Side-chain variants of a nanobody against a Prolixibacteraceae peptidyl-prolyl cis-trans isomerase

The site on this peptidyl-prolyl cis-trans isomerase from Prolixibacteraceae posed a problem of mixed chemistry. Aliphatic side chains and glycines lay among many acidic residues, mostly in loops and strands, so a binder had to cover nonpolar surface without stripping water from polar groups that it could not partner. All structures and outcomes below were computed, and none was checked by experiment.

Target sequence: MKKILKGMFVLISAVGFFACSDGIDYEKLRRNELALLDEYIAAKHPGAEETKSGLYYFNEPGTGEGDTIKLGDEVQIYYATWVLKRNEDKELDSVLVDQSSGYLSGHRYEPLEFIAGAGGTIAGLEEGVTYMQPGTKSRLVINSELAYGQSGSGGVGMFQTVLMEVEIYKVIPLEVPEEE

Starting nanobody (VHH) sequence: QVQLVESGGGLVQAGGSLRLSCAASGRTEGVNIMGWYRQAPGKQRELVAAISLSDIIDYGDFVKGRFTISRGNAKNTVYLQMNSLSVEDTAVYYCAAFEVVPRSGGSRTYIRSVYWGQGTQVTVSS

Here is the predicted structure of the unmutated complex.
């Protein structure tokens, strides 16, 4: 029975897969993401509170002098990005999916440049830098609504929380008229 | 070409409140940040509040919770609710809109233009 139907299952399964490819339970994926995020925060940052948007940010100790980055400033950063996942043993894990050139090897080559608040990067990063000052470093925990959402991008799948390490290299403040 | 029209300025007693409005019109598709700046005579123009399309908000240090910026439903309108006004808040208040565009072939962005309104006077009397 199974041996005879194996060839037919392959054909039927191939057609069936294409016909049933839209069986994704998006609500379950989102619930699983949020459960994993809550577990990560409880384990790695107990007692931490998210911002109004749902962002978590953790500035490095000893930073905090000078003005924070403002909307409209040009910002240059070095960074690394991981996706929060579970390993095969169902434990918390993370997988590197992006970095500025050479960052994790200790190099500081081409930085990422963007305008703070202008929509050139994911929303969590654009918010996160407004809590930072030039020359500082932070870690961000960014749920998918503030990152790559349902669609994902590159190595980030649907409804996946990303972790970022962000180092502010340079800030060019927005120029405003001096006098009229 | 973006045009900005401010309204809501005027004379108010110290401790009072005003609500400023700014409506952007014209070619607004690249306007990602809007805000309010102010300039008193002989002083530099300074940030009061700015808001992005994703509702990231900045305030100038002097605001200290007294002012609130918000965006209207049409996204091309911003408001500044100004409470607990003092004489030091007397200035011309300018609406600003930042036109941001992507660089050719890349994910980076830059400010193409900053548009300014004509300004609305706020005068706080003691």
């Amino acid at each position: 029975m199974k041996k005879i139907l194996k060839g037919m299952f392959v054909l039927i399964s191939a057609v069936g897969f294409f016909a049933c490819s839209d069986g994704i339970d998006y609500e379950k994926l989102r619930r699983n993401e949020l459960a994993l995020l809550d577990e990560y925060i409880a384990a790695k940052h107990p007692g931490a509170e998210e911002t109004k948007s749902g962002l978590y940010y953790f500035n490095e100790p000893g930073t905090g002098e000078g003005d924070t980055i403002k909307l409209g400033d040009e910002v240059q950063i070095y960074y690394a990005t991981w996706v929060l996942k579970r390993n095969e043993d169902k434990e918390l894990d993370s997988v590197l999916v992006d970095q500025s050139s050479g960052y994790l090897s200790g190099h500081r080559y081409e930085p990422l440049e963007f305008i703070a608040g202008a929509g050139g990067t994911i929303a969590g990063l654009e918010e996160g830098v407004t809590y930072m000052q030039p020359g500082t470093k932070s870690r961000l925990v960014i749920n998918s609504e503030l990152a790559y959402g349902q669609s994902g991008s590159g190595g980030v799948g649907m409804f996946q929380t990303v972790l970022m390490e962000v180092e502010i290299y340079k800030v060019i403040p927005l120029e405003v008229p001096e006098e009229e | 070409q973006v045009q900005l029209v401010e309204s809501g300025g005027g004379l108010v007693q110290a401790g009072g409140s005003l609500r400023l409005s700014c409506a952007a019109s014209g070619r607004t598709e690249g306007v990602n940040i809007m805000g309010w700046y102010r300039q008193a005579p002989g002083k530099q123009r300074e940030l009061v509040a700015a808001i992005s399309l994703s509702d990231i908000i900045d305030y100038g240090d002097f605001v200290k919770g007294r002012f609130t910026i918000s965006r209207g439903n049409a996204k091309n309108t911003v408001y500044l609710q100004m409470n607990s006004l003092s004489v030091e808040d007397t200035a011309v208040y300018y609406c600003a809109a930042f036109e941001v565009v992507p660089r050719s072939g890349g994910s980076r962005t830059y400010i193409r233009s900053v548009y300014w309104g004509q300004g609305t006077q706020v005068t706080v009397s003691s």

Residues were numbered sequentially along each chain, not by an antibody scheme. In the starting model, the binder's CDR1 and CDR2 loops gathered around target Leu71, Gly117 and Ala118, while CDR3 reached target Gly72, Ile115 and Leu174. The framework met the target's tail from Val176 to Glu178. Each variant was made from and compared with the current lead, initially the starting design.

The first variant combined Ile33 to Val in CDR1, Ser52 to Arg in CDR2 and Phe98 to Ile in CDR3. Ile33 and Ser52 had both rested against target Leu71 and Gly117, and Phe98 against target Gly72 and Leu174. Predicted affinity decreased sharply, and the binder could not be placed reliably. Lost packing or crowding by arginine could have been responsible, but this variant did not separate the changes.

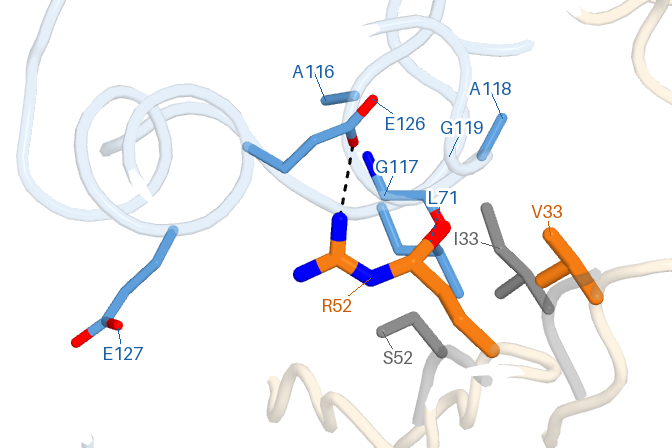
Ser52 to Arg and Ile33 to Val near target Leu71 and Gly117, with old side chains in gray, new ones in orange and target residues in blue. These views use one predicted model apiece and draw its polar contacts as dashes; only those that persist from model to model count as bonds in the text.

Ser52 to Arg was next combined with two CDR3 changes, Arg108 to Met and Tyr110 to Ile. Ser52 had adjoined target Leu71 and Gly117, Arg108 had formed salt bridges with target Glu110 and Glu113, and Tyr110 had grazed target Ile115. The combination was computed to be strongly unfavorable and gave no dependable pose. Arg52, shared with the previous variant, was a plausible cause, although removing the charge at position 108 might also have mattered.

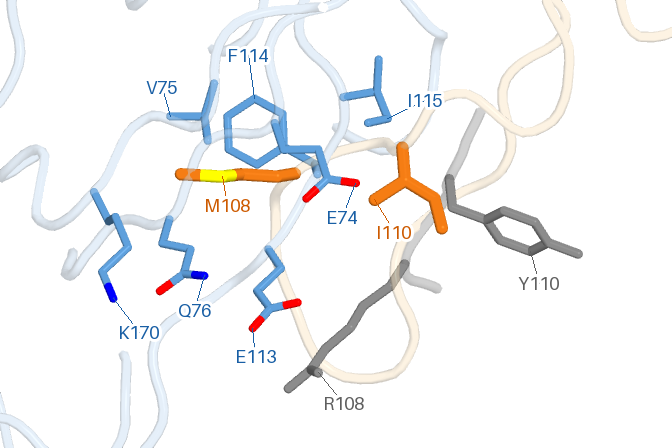
Arg108 to Met and Tyr110 to Ile, laid onto the earlier design's pose, near target Glu74, Glu113 and Ile115.

Asn32 to Trp replaced a CDR1 residue that had touched target Ala118 and hydrogen-bonded to its backbone. Predicted affinity was essentially unchanged, and the change was not kept. Tryptophan lay against target Ala118 and Gly119 without that bond, and binder Thr109 lost its hydrogen bond to the backbone of target Ile115. Added packing may have offset the polar losses.

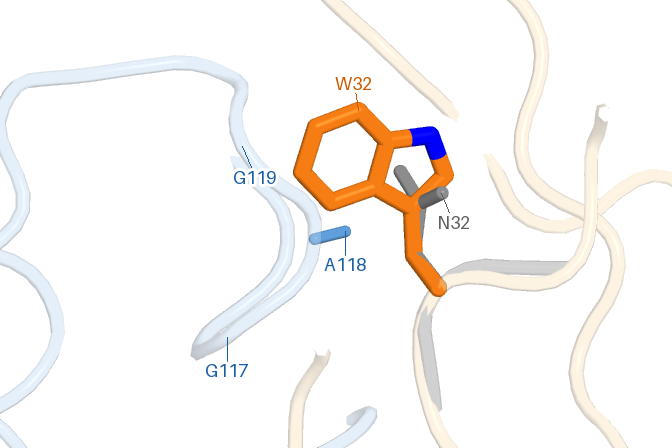
Asn32 to Trp beside target Gly117, Ala118 and Gly119.

Another variant carried Ile33 to Tyr, Arg108 to Tyr and Tyr110 to Val. The old residues had, respectively, covered target Leu71 and Gly117, paired with target Glu110 and Glu113, and brushed target Ile115. It was inferior by the score, and its binding geometry was uncertain. A ring may have fitted poorly at position 33, but the loss could not be assigned to one change.

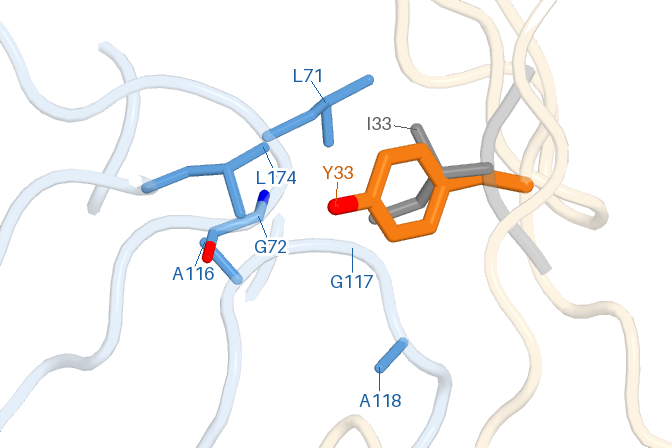
Ile33 to Tyr near target Leu71, Gly72 and Gly117.

In CDR2, Ala50 to Trp altered a residue whose methyl group had contacted target Leu71. A large decrease in predicted affinity followed. No trustworthy complex emerged, and the simplest inference was that an indole could not fit the space available beside that leucine.

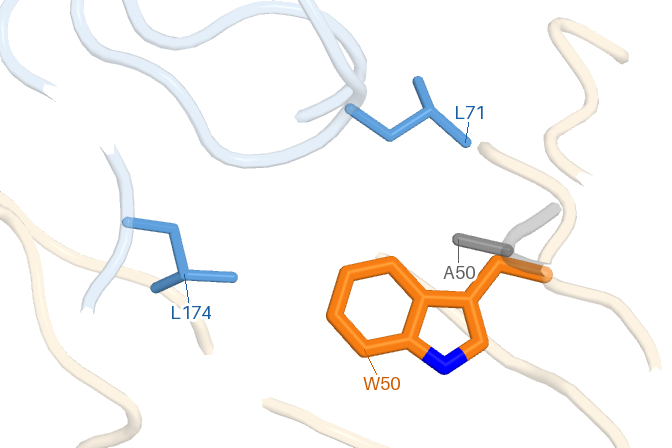
Ala50 to Trp with target Leu71 and Leu174.

Ile33 to Val was then made alone, at the contact with target Leu71 and Gly117. The variant was far inferior by the score and lacked a well-defined pose. Valine keeps the branching of isoleucine but is one carbon smaller, which suggested that the full reach of the side chain mattered here. This change could have sufficed for the first variant's result, though that did not clear its two companions.

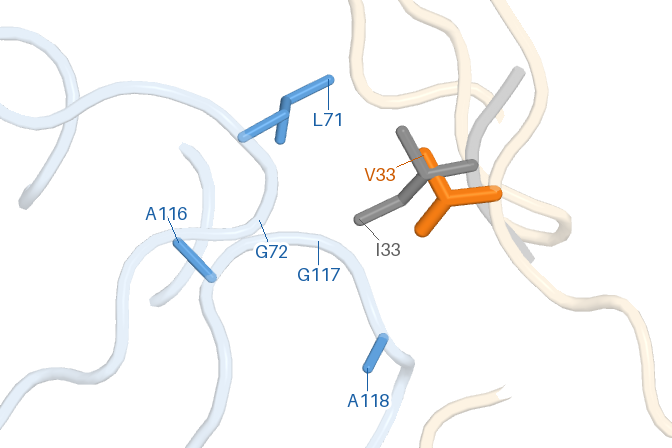
Ile33 to Val beside target Leu71, Gly117 and Ala118.

Asp58 to Trp changed a CDR2 residue that had lain against target Lys70 and Leu71 and hydrogen-bonded to the latter's backbone. This was computed to be highly unfavorable, leaving the starting design as the current lead. The model was too uncertain to supply contacts, but the bulky indole probably could not reproduce the backbone bond.

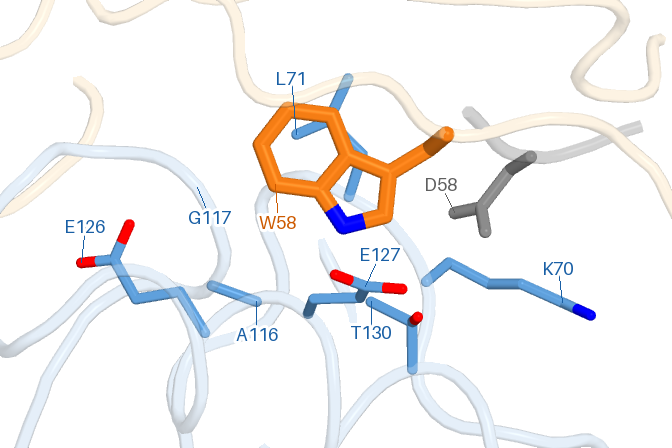
Asp58 to Trp near target Lys70 and Leu71.

Tyr110 to Ile, taken on its own, affected a CDR3 residue in only marginal contact with target Ile115. Predicted affinity increased, and the variant became the current lead. Isoleucine made similarly slight contact with the same residue, so the contacts did not explain the gain.

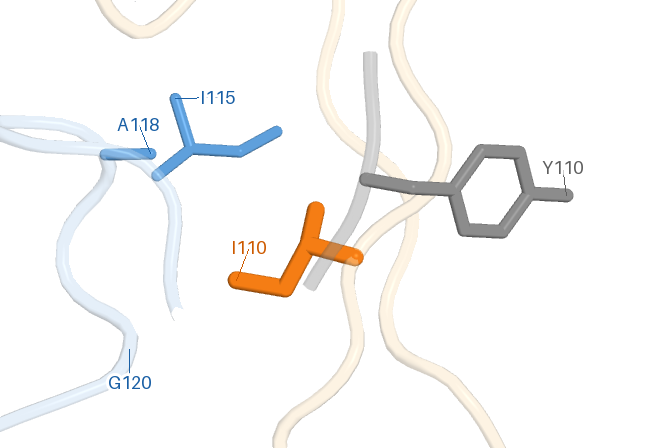
Tyr110 to Ile with target Ile115, Ala118 and Gly120.

Ile110 to Val then shortened this side chain at the fringe of target Ile115. The two designs were comparable by the score, and Ile110 was retained. Valine also only skimmed that target residue, consistent with the missing carbon having had little to do at the interface.

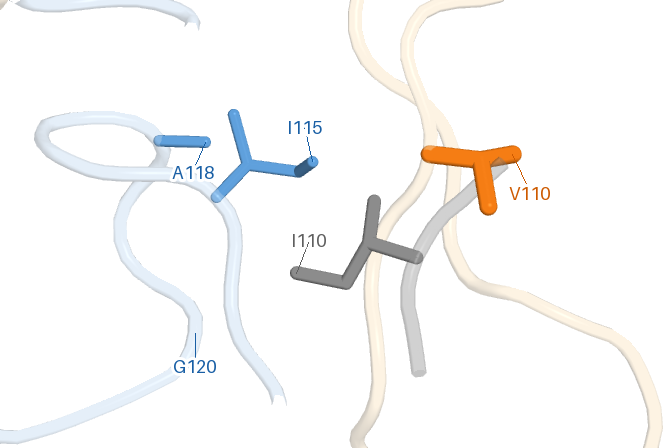
Ile110 to Val with target Ile115, Ala118 and Gly120.

Asp58 to Arg reversed the charge of the residue that touched target Lys70 and bonded to the backbone of target Leu71. The change was computed to be neutral and was not adopted. Arginine preserved the packing and the backbone bond and added a salt bridge to target Asp73, but the binder shifted. Among the gains, binder Ile56 reached target Gly117 and binder Thr109 made a main-chain hydrogen bond with target Glu113. Among the losses, binder Ile33 left target Gly117 and binder Ala50 left target Leu71. These effects apparently cancelled.

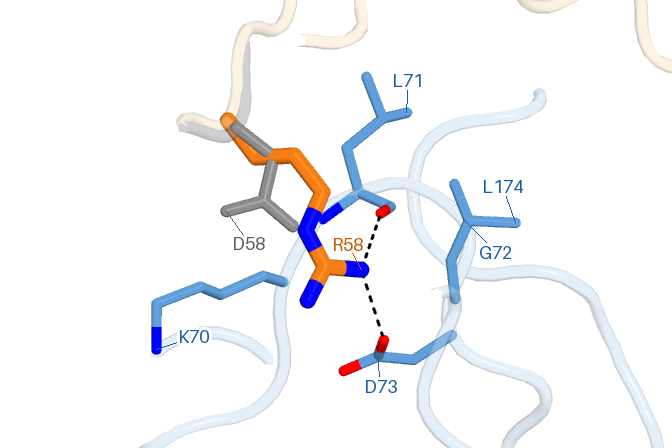
Asp58 to Arg, with the old binder laid onto the new pose, near target Lys70, Leu71 and Asp73.

Asn32 to Ile, Ile51 to Trp and Arg108 to Lys together altered all three CDRs. In the current lead, Asn32 bonded to the backbone of target Ala118, Ile51 grazed target Leu71, and Arg108 only brushed target Glu113 and Gly120. Predicted affinity stayed about level, and the current lead stood. Ile32 touched target Ala118 without the bond, Trp51 remained peripheral, and Lys108 formed a salt bridge with target Glu113. The positions seemed tolerant, although opposing effects could not be excluded.

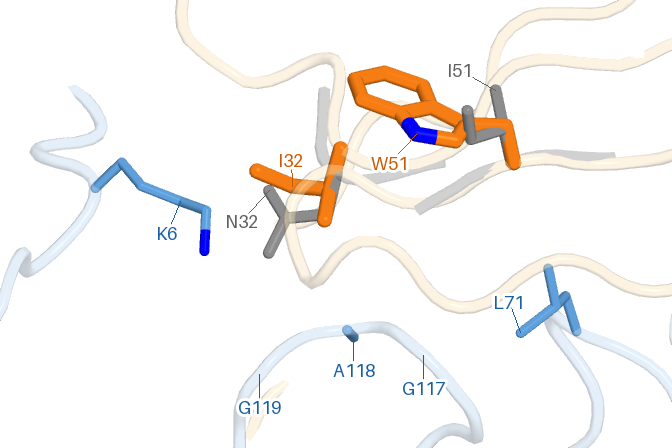
Asn32 to Ile and Ile51 to Trp with target Leu71, Gly117 and Ala118.

Ile56 to Glu replaced a CDR2 side chain that had nestled against target Leu71 and the helical target residues Glu126 and Glu127. Predicted affinity decreased. Glutamate kept only faint contact with these residues, and binder Leu47 parted from target Lys70. A carboxylate was probably both a poor cover for leucine and repelled by the neighboring acids.

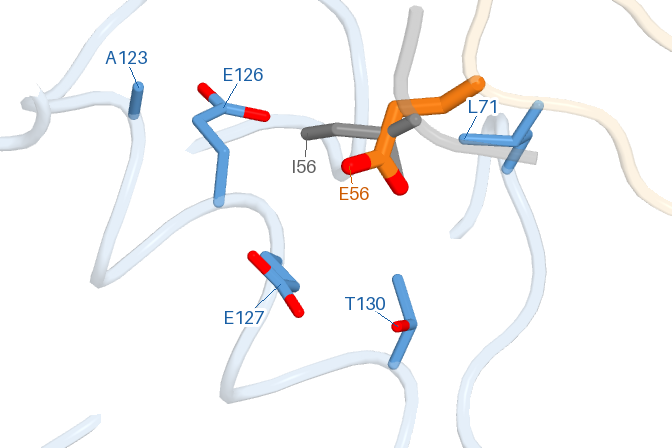
Ile56 to Glu near target Leu71, Glu126 and Glu127.

In CDR3, Val114 to Glu was introduced where valine had lightly touched target Leu174. By the score, this variant was markedly inferior. Glutamate hovered at the edge of target Glu175 and Pro177, and binder Phe98 lost contact with target Gly72. New contacts elsewhere, including a salt bridge from binder Arg108 to target Glu74, did not compensate. Negative charge beside the acidic tail was a likely cause.

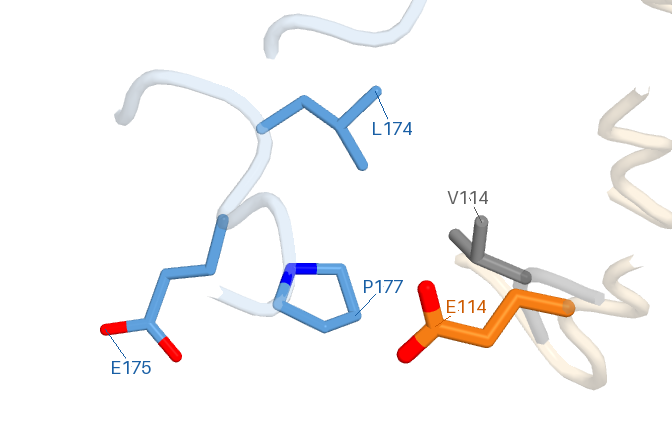
Val114 to Glu beside target Leu174, Glu175 and Pro177.

Ser52 to Asp altered the small CDR2 residue that sat against target Gly117 in the current lead. Predicted affinity decreased steeply, and no reliable placement was found. Together with the arginine-containing variants, this suggested that the close approach to glycine left little room for a larger, charged group and its water.

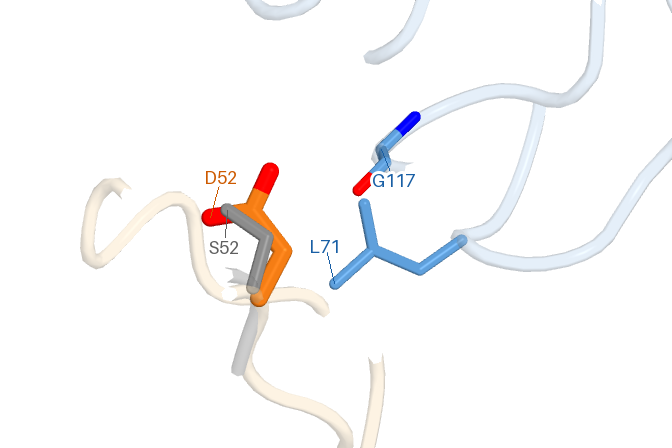
Ser52 to Asp with target Leu71 and Gly117.

Phe98 to Leu exchanged the CDR3 ring that had contacted target Gly72 and Leu174 for an aliphatic group. The change was computed to be strongly favorable and joined Ile110 in the current lead. Leucine kept the contact with target Leu174 but not Gly72, while binder Ile33 gained one with target Ala118. A smaller side chain may have let the neighboring loops settle, though such modest differences hardly explained the size of the gain.

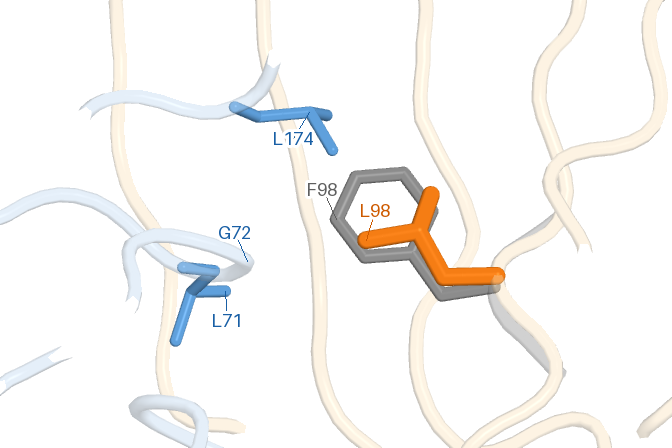
Phe98 to Leu near target Leu71, Gly72 and Leu174.

The next variant combined Ile56 to Leu, Ile110 to Tyr and Val114 to Leu. Ile56 had contacted target Leu71, Glu126 and Glu127, whereas Ile110 and Val114 had scarcely reached target Ile115 and Leu174, respectively. It was superior by the score, and all three changes were carried forward. Leu56 kept the same partners, the restored Tyr110 lay against target Phe114 and Ile115, and Leu114 engaged target Leu174. Binder Arg112 gained a hydrogen bond to the backbone of target Gly72 and contact with target Ile115, while some packing was lost, including that of binder Ala50 with target Leu71. Closer seating of CDR3 may have helped, but no single change could be credited. Since removing Tyr110 had earlier been favorable, its value might depend on its neighbors, or its cost might have been outweighed.

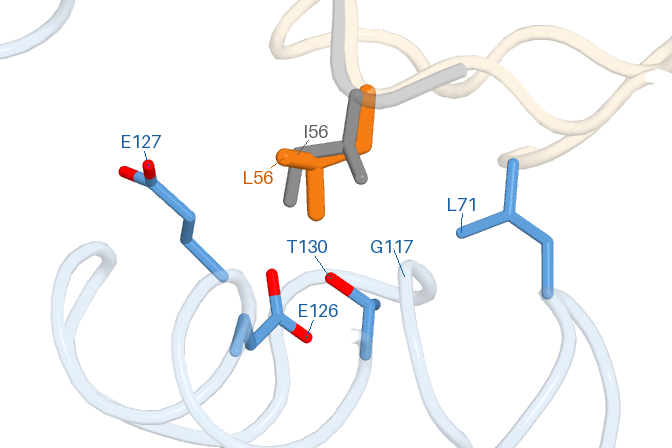
Ile56 to Leu near target Leu71, Glu126 and Glu127.

Asp58 to Phe returned to the residue that adjoined target Lys70 and hydrogen-bonded to the backbone of target Leu71. It was computed to be unfavorable. The ring touched both residues but could not make the bond. Because arginine had kept this bond and been tolerated, whereas tryptophan had fared poorly, hydrogen bonding appeared to matter more here than the sign of the charge.

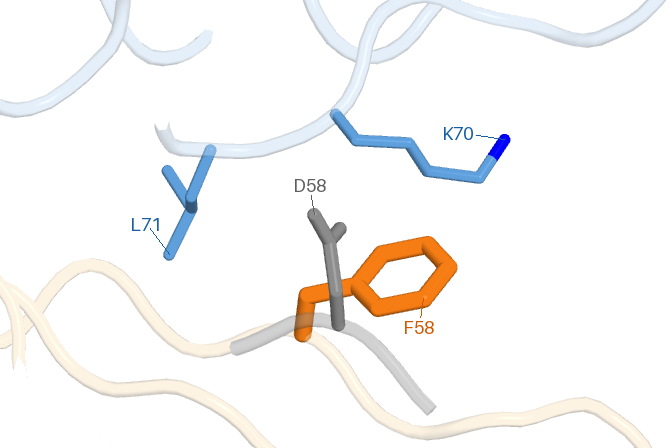
Asp58 to Phe beside target Lys70 and Leu71.

Asn32 to Asp and Ile33 to Leu were combined with Arg112 to Lys in CDR3. Asn32 had bonded to target Ala118, and Ile33 had covered target Leu71 and Gly117. Arg112 had hydrogen-bonded to the backbones of target Gly72 and Ile172 while lying against target Ile115 and Leu174. Predicted affinity decreased. Asp32 lost the hydrogen bond, Leu33 retained only target Leu71, and Lys112 made no persistent contact. Binder Leu98 also withdrew from target Gly72 and Leu174, although binder Thr109 and Ile111 gained contacts with target Ile115. Loss of the guanidinium bonds and the altered shape at position 33 were plausible causes, but neither was isolated.

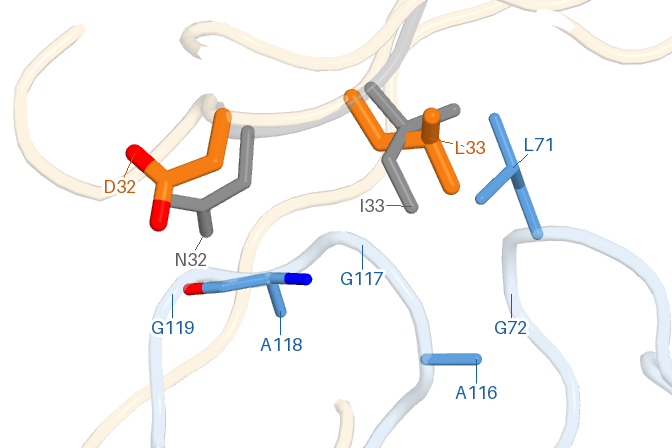
Ile33 to Leu and Asn32 to Asp near target Leu71, Gly117 and Ala118.

The best design overall differed from the start by Ile56 to Leu, Phe98 to Leu and Val114 to Leu, with position 110 back at tyrosine. It was far superior to the start by the score, and its interface was predicted with confidence.

Final nanobody sequence: QVQLVESGGGLVQAGGSLRLSCAASGRTEGVNIMGWYRQAPGKQRELVAAISLSDLIDYGDFVKGRFTISRGNAKNTVYLQMNSLSVEDTAVYYCAALEVVPRSGGSRTYIRSLYWGQGTQVTVSS

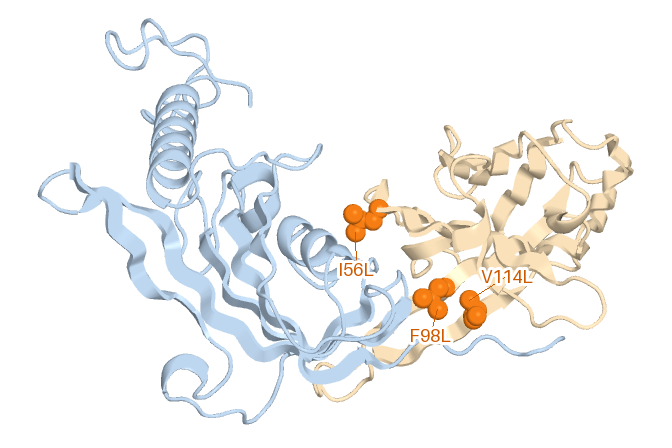
The whole final complex, with the target in pale blue, the binder in pale orange and the side chains that differ from the start as orange spheres.

Taken together, the predictions favored a closely fitted surface around target Leu71 and Gly117. On the binder, this meant isoleucine at 33, small residues at 50 and 52, an aliphatic side chain at 56, and a residue at 58 able to hydrogen-bond to the target backbone. Around target Gly72, Ile115 and Leu174, they favored leucine over phenylalanine at binder position 98 and, on evidence from combined changes, leucine at 114 and arginine at 112. Binder positions 32 and 110 were more permissive, and framework Tyr37, Arg45 and Trp116, which covered target Val176, were never varied. The predictions disfavored shortening Ile33, bulk at 50, charge at 52, tryptophan or phenylalanine at 58, and glutamate at 56 or 114, where it faced the target's own acidic residues.